Binder swaps against a DUF952 domain-containing protein

A phenylalanine on a short helix, with a tryptophan and a second phenylalanine nearby, marks this site on a DUF952 domain-containing protein from Cyanophyceae. The starting design was a helical minibinder of 66 residues.

Target sequence: MALIFHIAERSQWQAAEADGVYQHPSLQTEGFIHCSTAEQVVWVANSFFRGQQGLVLLGIDSEQLGETLRYDEVEGVGAFPHVYGPIACDAVVQVLQFEPDADGTFALPSEVLSFEF

Starting binder: MSFVEIIRIIFRLIRLYRAARSRRARRRYRREIERYLALLKREHPDQMGSEQARWARFYAEAAFKR

Co-folded model of the target and the binder:
Amino acid sequence: MALIFHIAERSQWQAAEADGVYQHPSLQTEGFIHCSTAEQVVWVANSFFRGQQGLVLLGIDSEQLGETLRYDEVEGVGAFPHVYGPIACDAVVQVLQFEPDADGTFALPSEVLSFEF
Amino acid sequence: MSFVEIIRIIFRLIRLYRAARSRRARRRYRREIERYLALLKREHPDQMGSEQARWARFYAEAAFKR
Repeated sequence: MALIFHIAERSQWQAAEADGVYQHPSLQTEGFIHCSTAEQVVWVANSFFRGQQGLVLLGIDSEQLGETLRYDEVEGVGAFPHVYGPIACDAVVQVLQFEPDADGTFALPSEVLSFEF
Repeated sequence: MSFVEIIRIIFRLIRLYRAARSRRARRRYRREIERYLALLKREHPDQMGSEQARWARFYAEAAFKR
């Protein structure tokens, strides 16, 4: 099982659970949902979510996403998993609390570290 | 223009910039991206810290390095 990760607002995840499918506004603006490899999560969190409360980290089984999953190259940074459609909640296999430390920065949850290796 | 519309246009322009085959076309698309980033800041300053605005700036900067 190869996991990719998505940082979500807790309220949006809760609404998705009721619907059976997770959608994100980026589908309308960018055409895809921004995801991360385990190695990219902390960098993304600290670059785009610093200090933000009320988040969860979704662990997604990438093998369930099929053709919607693409790894798009971002110059100078690397390839990021982009999901070009809604994510079925059944594909989400982890939902982890994801809150910043007192200085506003994030650390990788231990559950992610122990799973991958 | 709405926040969503501006973000959508910026990402479309980034794709055009990356696909451009000449320096002239790339300079034009870069100028347009910069114009829409400025428009976003002018019309939606309270949303410049949002995830979507941060991604737009990041992807634009990454594209310009190419």

All structures were computed, and each outcome reflects how a prediction model rated the mutant's interface, with nothing measured.

At the start, the binder's third helix laid Trp55 and Phe58 against the target's Phe48, while its first helix crossed the target's Gln28, Thr29 and Glu30. Every swap below is in the binder, and each mutant was made from and compared with the parent sequence, meaning the best design up to that point.

1. Phe58Ile/Ala62Leu scored below the parent sequence. Phe58 had rested against the target's Trp43, Phe48, Val74 and Val77, while Ala62 only grazed Val74 and Glu75. The mutant could not be placed reliably. Isoleucine may have covered that broad hydrophobic patch poorly, or leucine may have been too long for its spot.

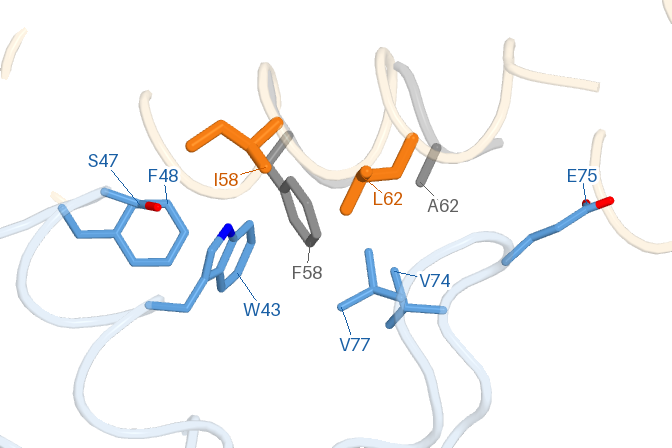
Phe58Ile/Ala62Leu near the target's Trp43, Phe48 and Val74, with old side chains gray, new ones orange and target residues blue. Throughout, dashed lines are the polar contacts of just the one model drawn; the discussion ignores those that don't recur across predictions.

2. Phe11His/Trp55Ser/Tyr59Met also scored below the parent, with no dependable pose. Phe11 had leaned on the target's Glu30, and Trp55 on its His34, Val44 and Phe48. Tyr59 had touched the target's Phe32, His34 and His82, hydrogen bonding to the last. Serine could replace little of tryptophan's surface, though any of the swaps might have contributed.

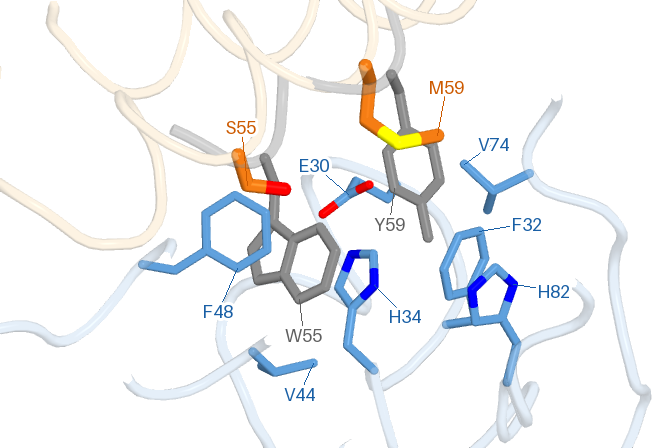
Trp55Ser and Tyr59Met with the target's Phe32, His34, Phe48 and His82.

3. Val4Ser/Arg54Asn/Trp55Tyr scored above the parent and replaced it. Asn54 kept arginine's contact with the target's Phe48 and added a hydrogen bond to its backbone. Tyr55 held the target's His34 and Phe48 but not Val44, and Ser4 only brushed Thr29, where valine had packed. Elsewhere, the binder's Gln52 gained a hydrogen bond to that threonine and Tyr59 left the target's Phe32. The new bonds plausibly outweighed the lost packing.

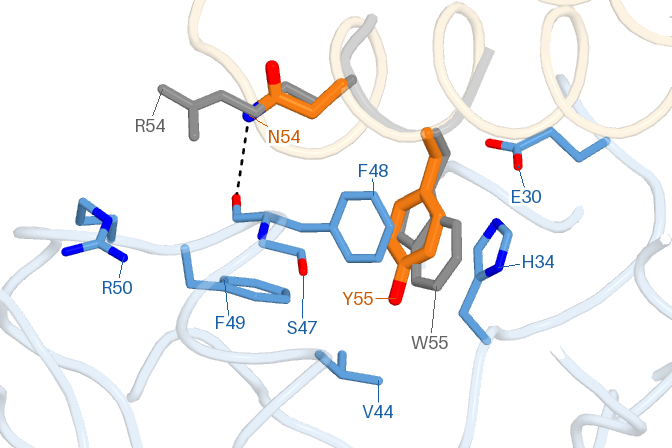
Arg54Asn and Trp55Tyr beside the target's His34, Val44 and Phe48.

4. Glu51Asn/Phe58Ile came in below the parent and yielded no trustworthy complex. Glu51 had hydrogen bonded to the target's His24 and lain against its Phe49, which the shorter, neutral asparagine might not have reached. Phe58 again gave up its ring, and again its effect could not be separated from the other swap's.

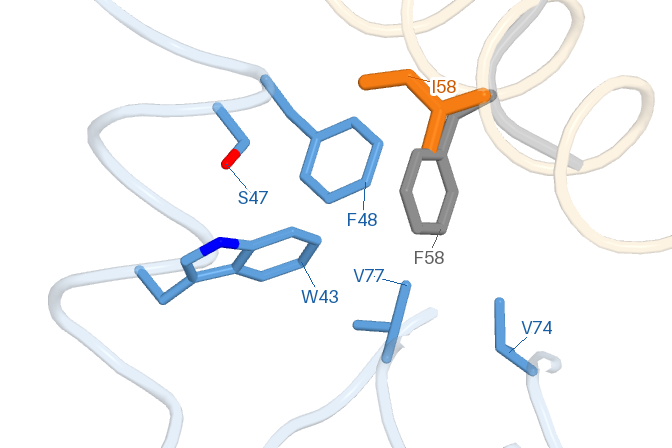
Phe58Ile among the target's Trp43, Phe48, Val74 and Val77.

5. Ala62Val, on its own, scored above the parent and was kept. Valine packed against the target's Val74, which alanine had hardly reached. The binder's Tyr59 lost both its hydrogen bond and its packing with the target's His82, so that contact appeared dispensable. A small increase in hydrophobic bulk probably filled spare room.

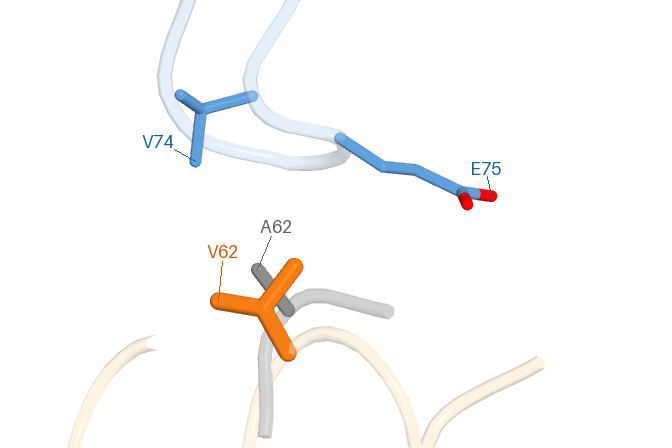
Ala62Val next to the target's Val74 and Glu75.

6. With Tyr55Trp/Tyr59Lys the design scored above the parent, and both swaps were carried forward. The restored tryptophan met the target's His34 and Phe48, as tyrosine had. Lys59 traded packing on His34 and Val74 for a salt bridge to the target's Glu30, and the binder's Arg18 gained one to Glu75. Phe58 and Val62 both lost contact with the target's Val74. Pairing the two acids may have driven the gain, although the larger ring could also have helped.

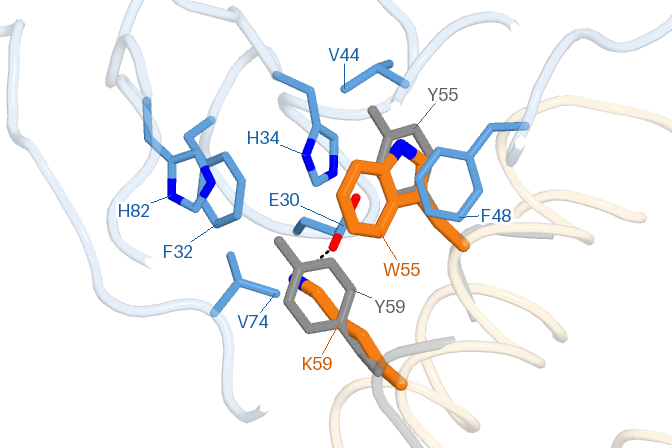
Tyr55Trp and Tyr59Lys with the target's Glu30, His34, Phe48 and Val74.

7. The single swap Phe11Ile scored below the parent. Isoleucine still lay against the target's Glu30, and the binder's Arg15 even gained a hydrogen bond to that residue's backbone, so the contacts did not explain the drop. A flat ring may simply have fitted better than a branched chain.

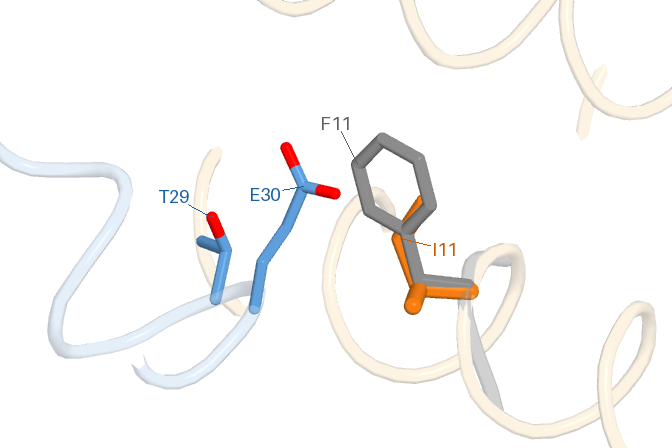
Phe11Ile by the target's Thr29 and Glu30.

8. Phe11Ile/Gln52Glu scored far below the parent. Ile11 and Arg15 behaved as in the previous mutant, which pointed to Gln52Glu for the deeper fall. Glutamine had hydrogen bonded to the target's Thr29, whereas glutamate only skimmed Pro25, Ser26 and Thr29. The swap removed a hydrogen bond donor and brought negative charge toward an already acidic stretch, and either could have hurt.

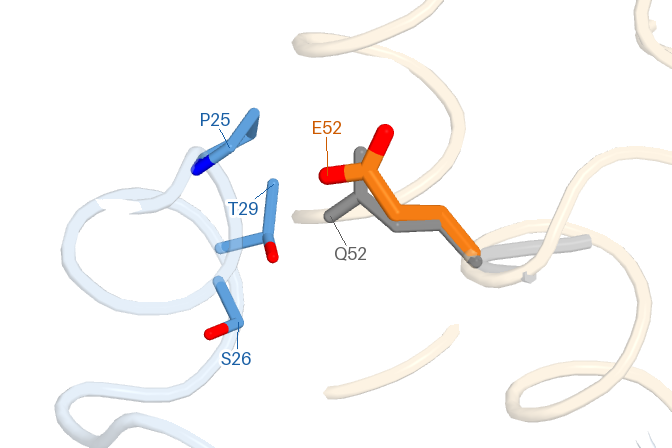
Gln52Glu facing the target's Pro25, Ser26 and Thr29.

9. Ser4Val/Gln52Glu likewise landed far below the parent. Valine recovered its packing on the target's Thr29, but Glu52 again lacked the hydrogen bond to it. The binder's Arg8 also slipped off that threonine, and Arg66 lost its packing on the target's Glu75. Extra hydrophobic contact at position 4 apparently could not compensate.

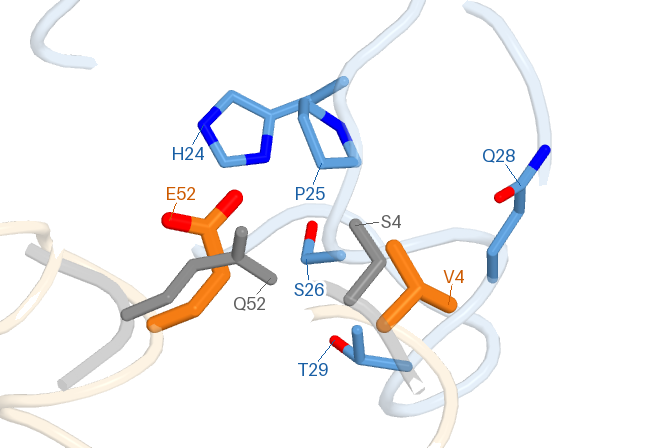
Ser4Val and Gln52Glu around the target's His24, Pro25, Ser26 and Thr29.

10. Phe11Asn/Arg66Trp scored far below the parent. Asn11 stayed against the target's Glu30 and added a hydrogen bond to the Thr29 backbone, while the binder's Arg8 lost its packing there. Arg66 had packed on and formed a salt bridge with the target's Glu75, which neutral tryptophan scarcely reached. The lost charge pair and the lost ring at position 11 were both plausible costs.

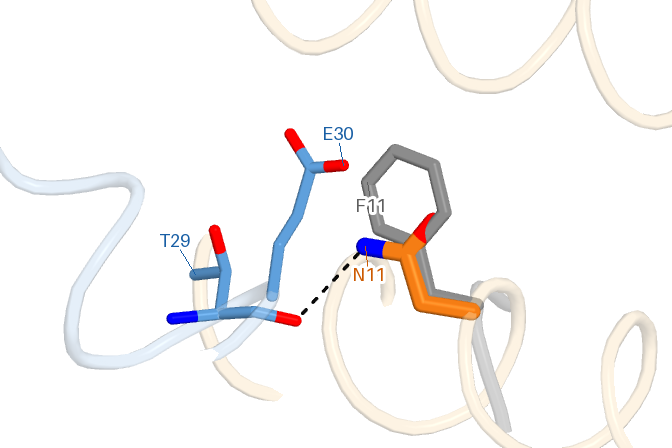
Phe11Asn alongside the target's Thr29 and Glu30.

11. Arg18Tyr/Glu51Leu fell far below the parent, and its placement was uncertain. Arg18 had formed a salt bridge with the target's Glu75, and Glu51 a hydrogen bond with its His24. Tyrosine could not supply the charge, nor leucine the hydrogen bond, so two polar anchors were probably lost together.

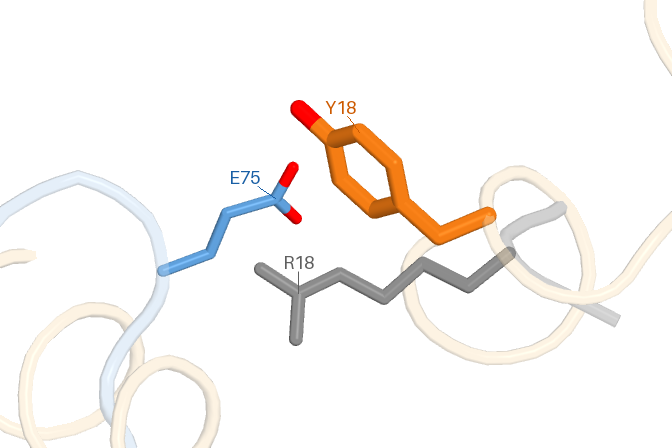
Arg18Tyr near the target's Glu75, with the mutant laid onto the earlier design's pose.

12. Asn54Trp/Val62His scored far below the parent and gave no credible pose. Asn54 had bonded to the backbone of the target's Phe48, and Val62 had by then settled against Glu75. Both swaps put rings where compact side chains had served, so crowding was a possible cause.

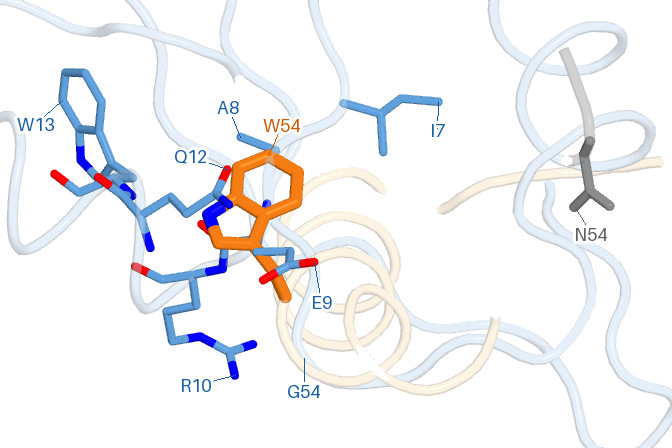
Asn54Trp, with the mutant laid onto the earlier design's pose, and target residues including Arg10, Gln12 and Trp13.

13. For Phe11Met/Trp55Met, the score was far below the parent's. Met11 touched the target's Thr29 as well as Glu30, and Met55 kept tryptophan's partners, His34 and Phe48. However, the binder's Gln52 lost its hydrogen bond to Thr29. Flexible chains may have reached the same residues without bracing the interface as rigid rings did.

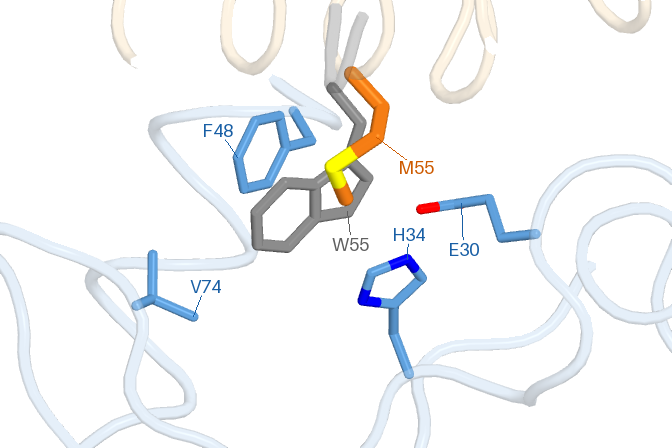
Trp55Met with the target's Glu30, His34, Phe48 and Val74.

14. Ile7Met/Gly49Asn/Gln52Glu scored below the parent. Met7 packed on the target's Thr29 as isoleucine had, and Asn49 preserved glycine's backbone hydrogen bond to the target's Gln52. The binder's Arg8 and Phe11 gained packing on the target's Gln28 and Thr29, respectively. The binder's Glu52, though, once more lacked the bond to Thr29, making it the likely liability.

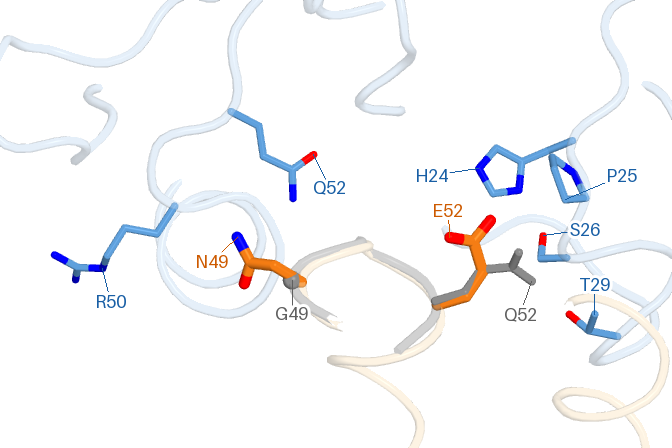
Gly49Asn and Gln52Glu near the target's His24, Pro25, Thr29 and Gln52.

15. Ile7Trp/Gly49Ser ended far below the parent. Trp7 still lay on the target's Thr29, but Ser49 lost the backbone hydrogen bond to the target's Gln52. The binder shifted, and its Arg66 parted from the target's Glu75, salt bridge included. The bulky tryptophan may have pushed it aside, or serine may have altered the loop.

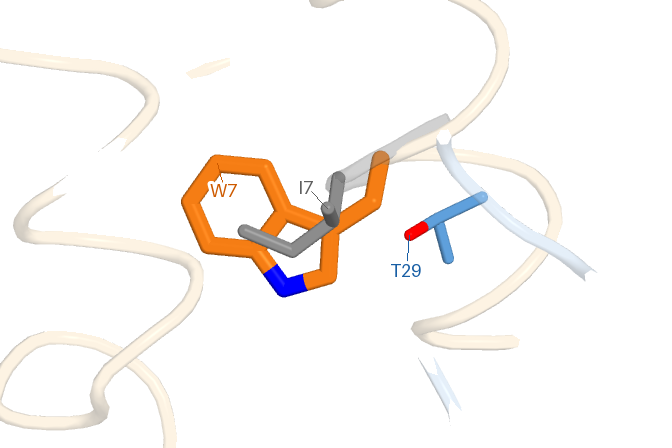
Ile7Trp against the target's Thr29.

16. Phe11Tyr/Phe58Met scored far below the parent. Tyr11 kept its packing on the target's Glu30 and added a hydrogen bond to it. Met58 retained the target's Phe48 and Val77 but lost Trp43. That missing aromatic contact was a reasonable suspect, though the new hydroxyl might also have been unwelcome.

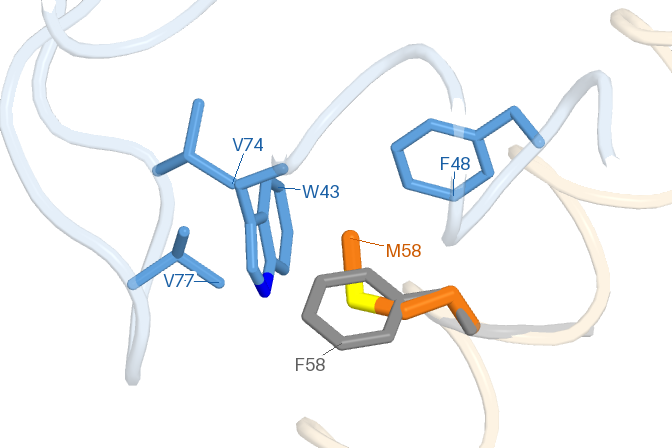
Phe58Met among the target's Trp43, Phe48, Val74 and Val77.

17. Gln52Ser/Trp55Thr dropped far below the parent, leaving no reliable complex to inspect. Serine was probably too short for glutamine's hydrogen bond to the target's Thr29, and threonine too small to span His34 and Phe48 as tryptophan had.

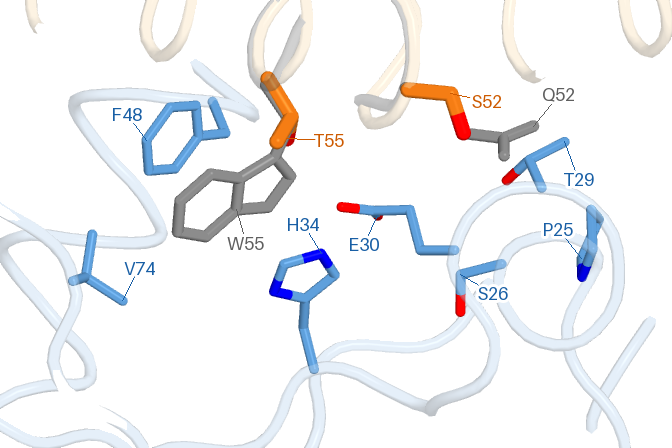
Gln52Ser and Trp55Thr near the target's Thr29, His34 and Phe48, with the mutant laid onto the earlier design's pose.

18. Ile7Arg/Phe58Asn/Val62Phe scored far below the parent and could not be positioned with confidence. Ile7 had packed on the target's Thr29, Phe58 on Trp43, Phe48 and Val77, and Val62 on Glu75. Two hydrophobic side chains became polar and a small one became bulky, and any of these changes could have disrupted the fit.

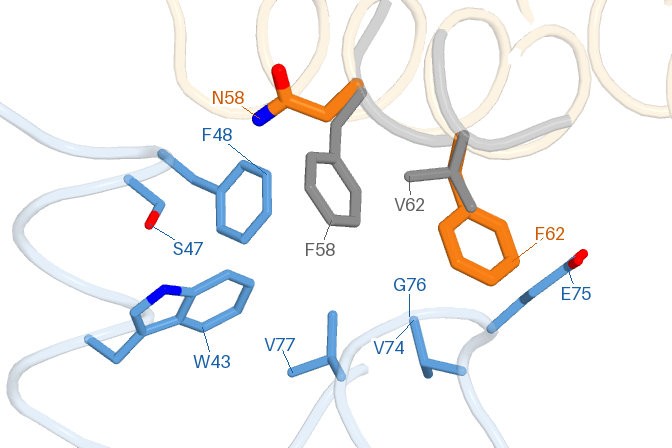
Phe58Asn and Val62Phe near the target's Trp43, Phe48, Glu75 and Val77, with the mutant laid onto the earlier design's pose.

19. Ile7Met/Gly49Asn scored above the parent and was kept. Met7 remained on the target's Thr29, Asn49 held the backbone bond to the target's Gln52, and the binder's Phe11 gained packing on Thr29. Closer coverage of that threonine may have helped, though neither swap was tested alone. This mutant differed from mutant 14 only in retaining the binder's Gln52, which identified glutamate as the problem there.

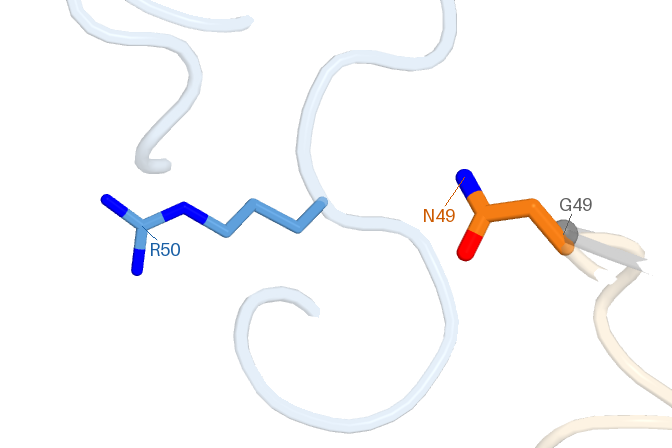
Gly49Asn beside the target's Arg50.

Mutant 19 was the best design overall and scored far above the start, with a confidently predicted interface. It carried Val4Ser/Ile7Met/Gly49Asn/Arg54Asn/Tyr59Lys/Ala62Val, with position 55 back at its original tryptophan.

Final binder: MSFSEIMRIIFRLIRLYRAARSRRARRRYRREIERYLALLKREHPDQMNSEQANWARFKAEVAFKR

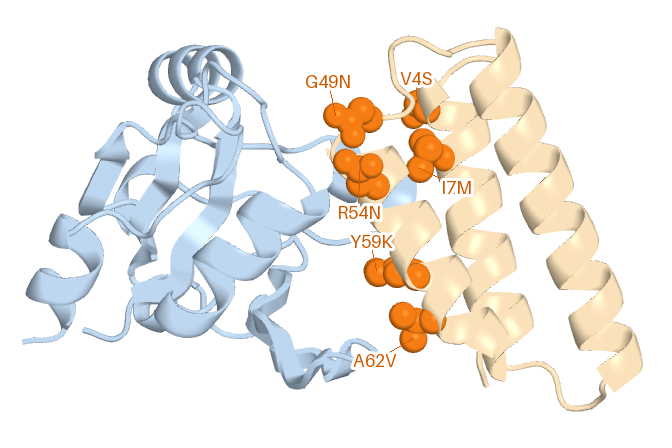
The final complex, with the target pale blue, the binder pale orange and side chains that differ from the start as orange spheres.

The predictions favored aromatic binder residues against the target's hydrophobic patch: tryptophan or tyrosine at 55 for His34 and Phe48, and phenylalanine at 58 for Trp43, Phe48 and Val77. Every mutant lacking a ring at either position scored below its parent, although each carried other swaps too. Around the target's Thr29, they favored the binder's Gln52 as a hydrogen bond partner, with Met7 and Phe11 packed alongside.

The best design also paired the target's acids with positive side chains, Lys59 for Glu30, and Arg18 and Arg66 for Glu75. The binder's Glu51 bonded to the target's His24, its Asn54 to the Phe48 backbone, and its loop backbone at 49 to the target's Gln52. At binder position 62, valine was preferred to alanine.

The clearest swaps to avoid, by these predictions, were Gln52Glu and Phe11Ile, whose effects were isolated. Evidence from combined swaps also argued against bulky rings at binder positions 7, 54 and 62, and against removing the charges at 18, 51 and 66.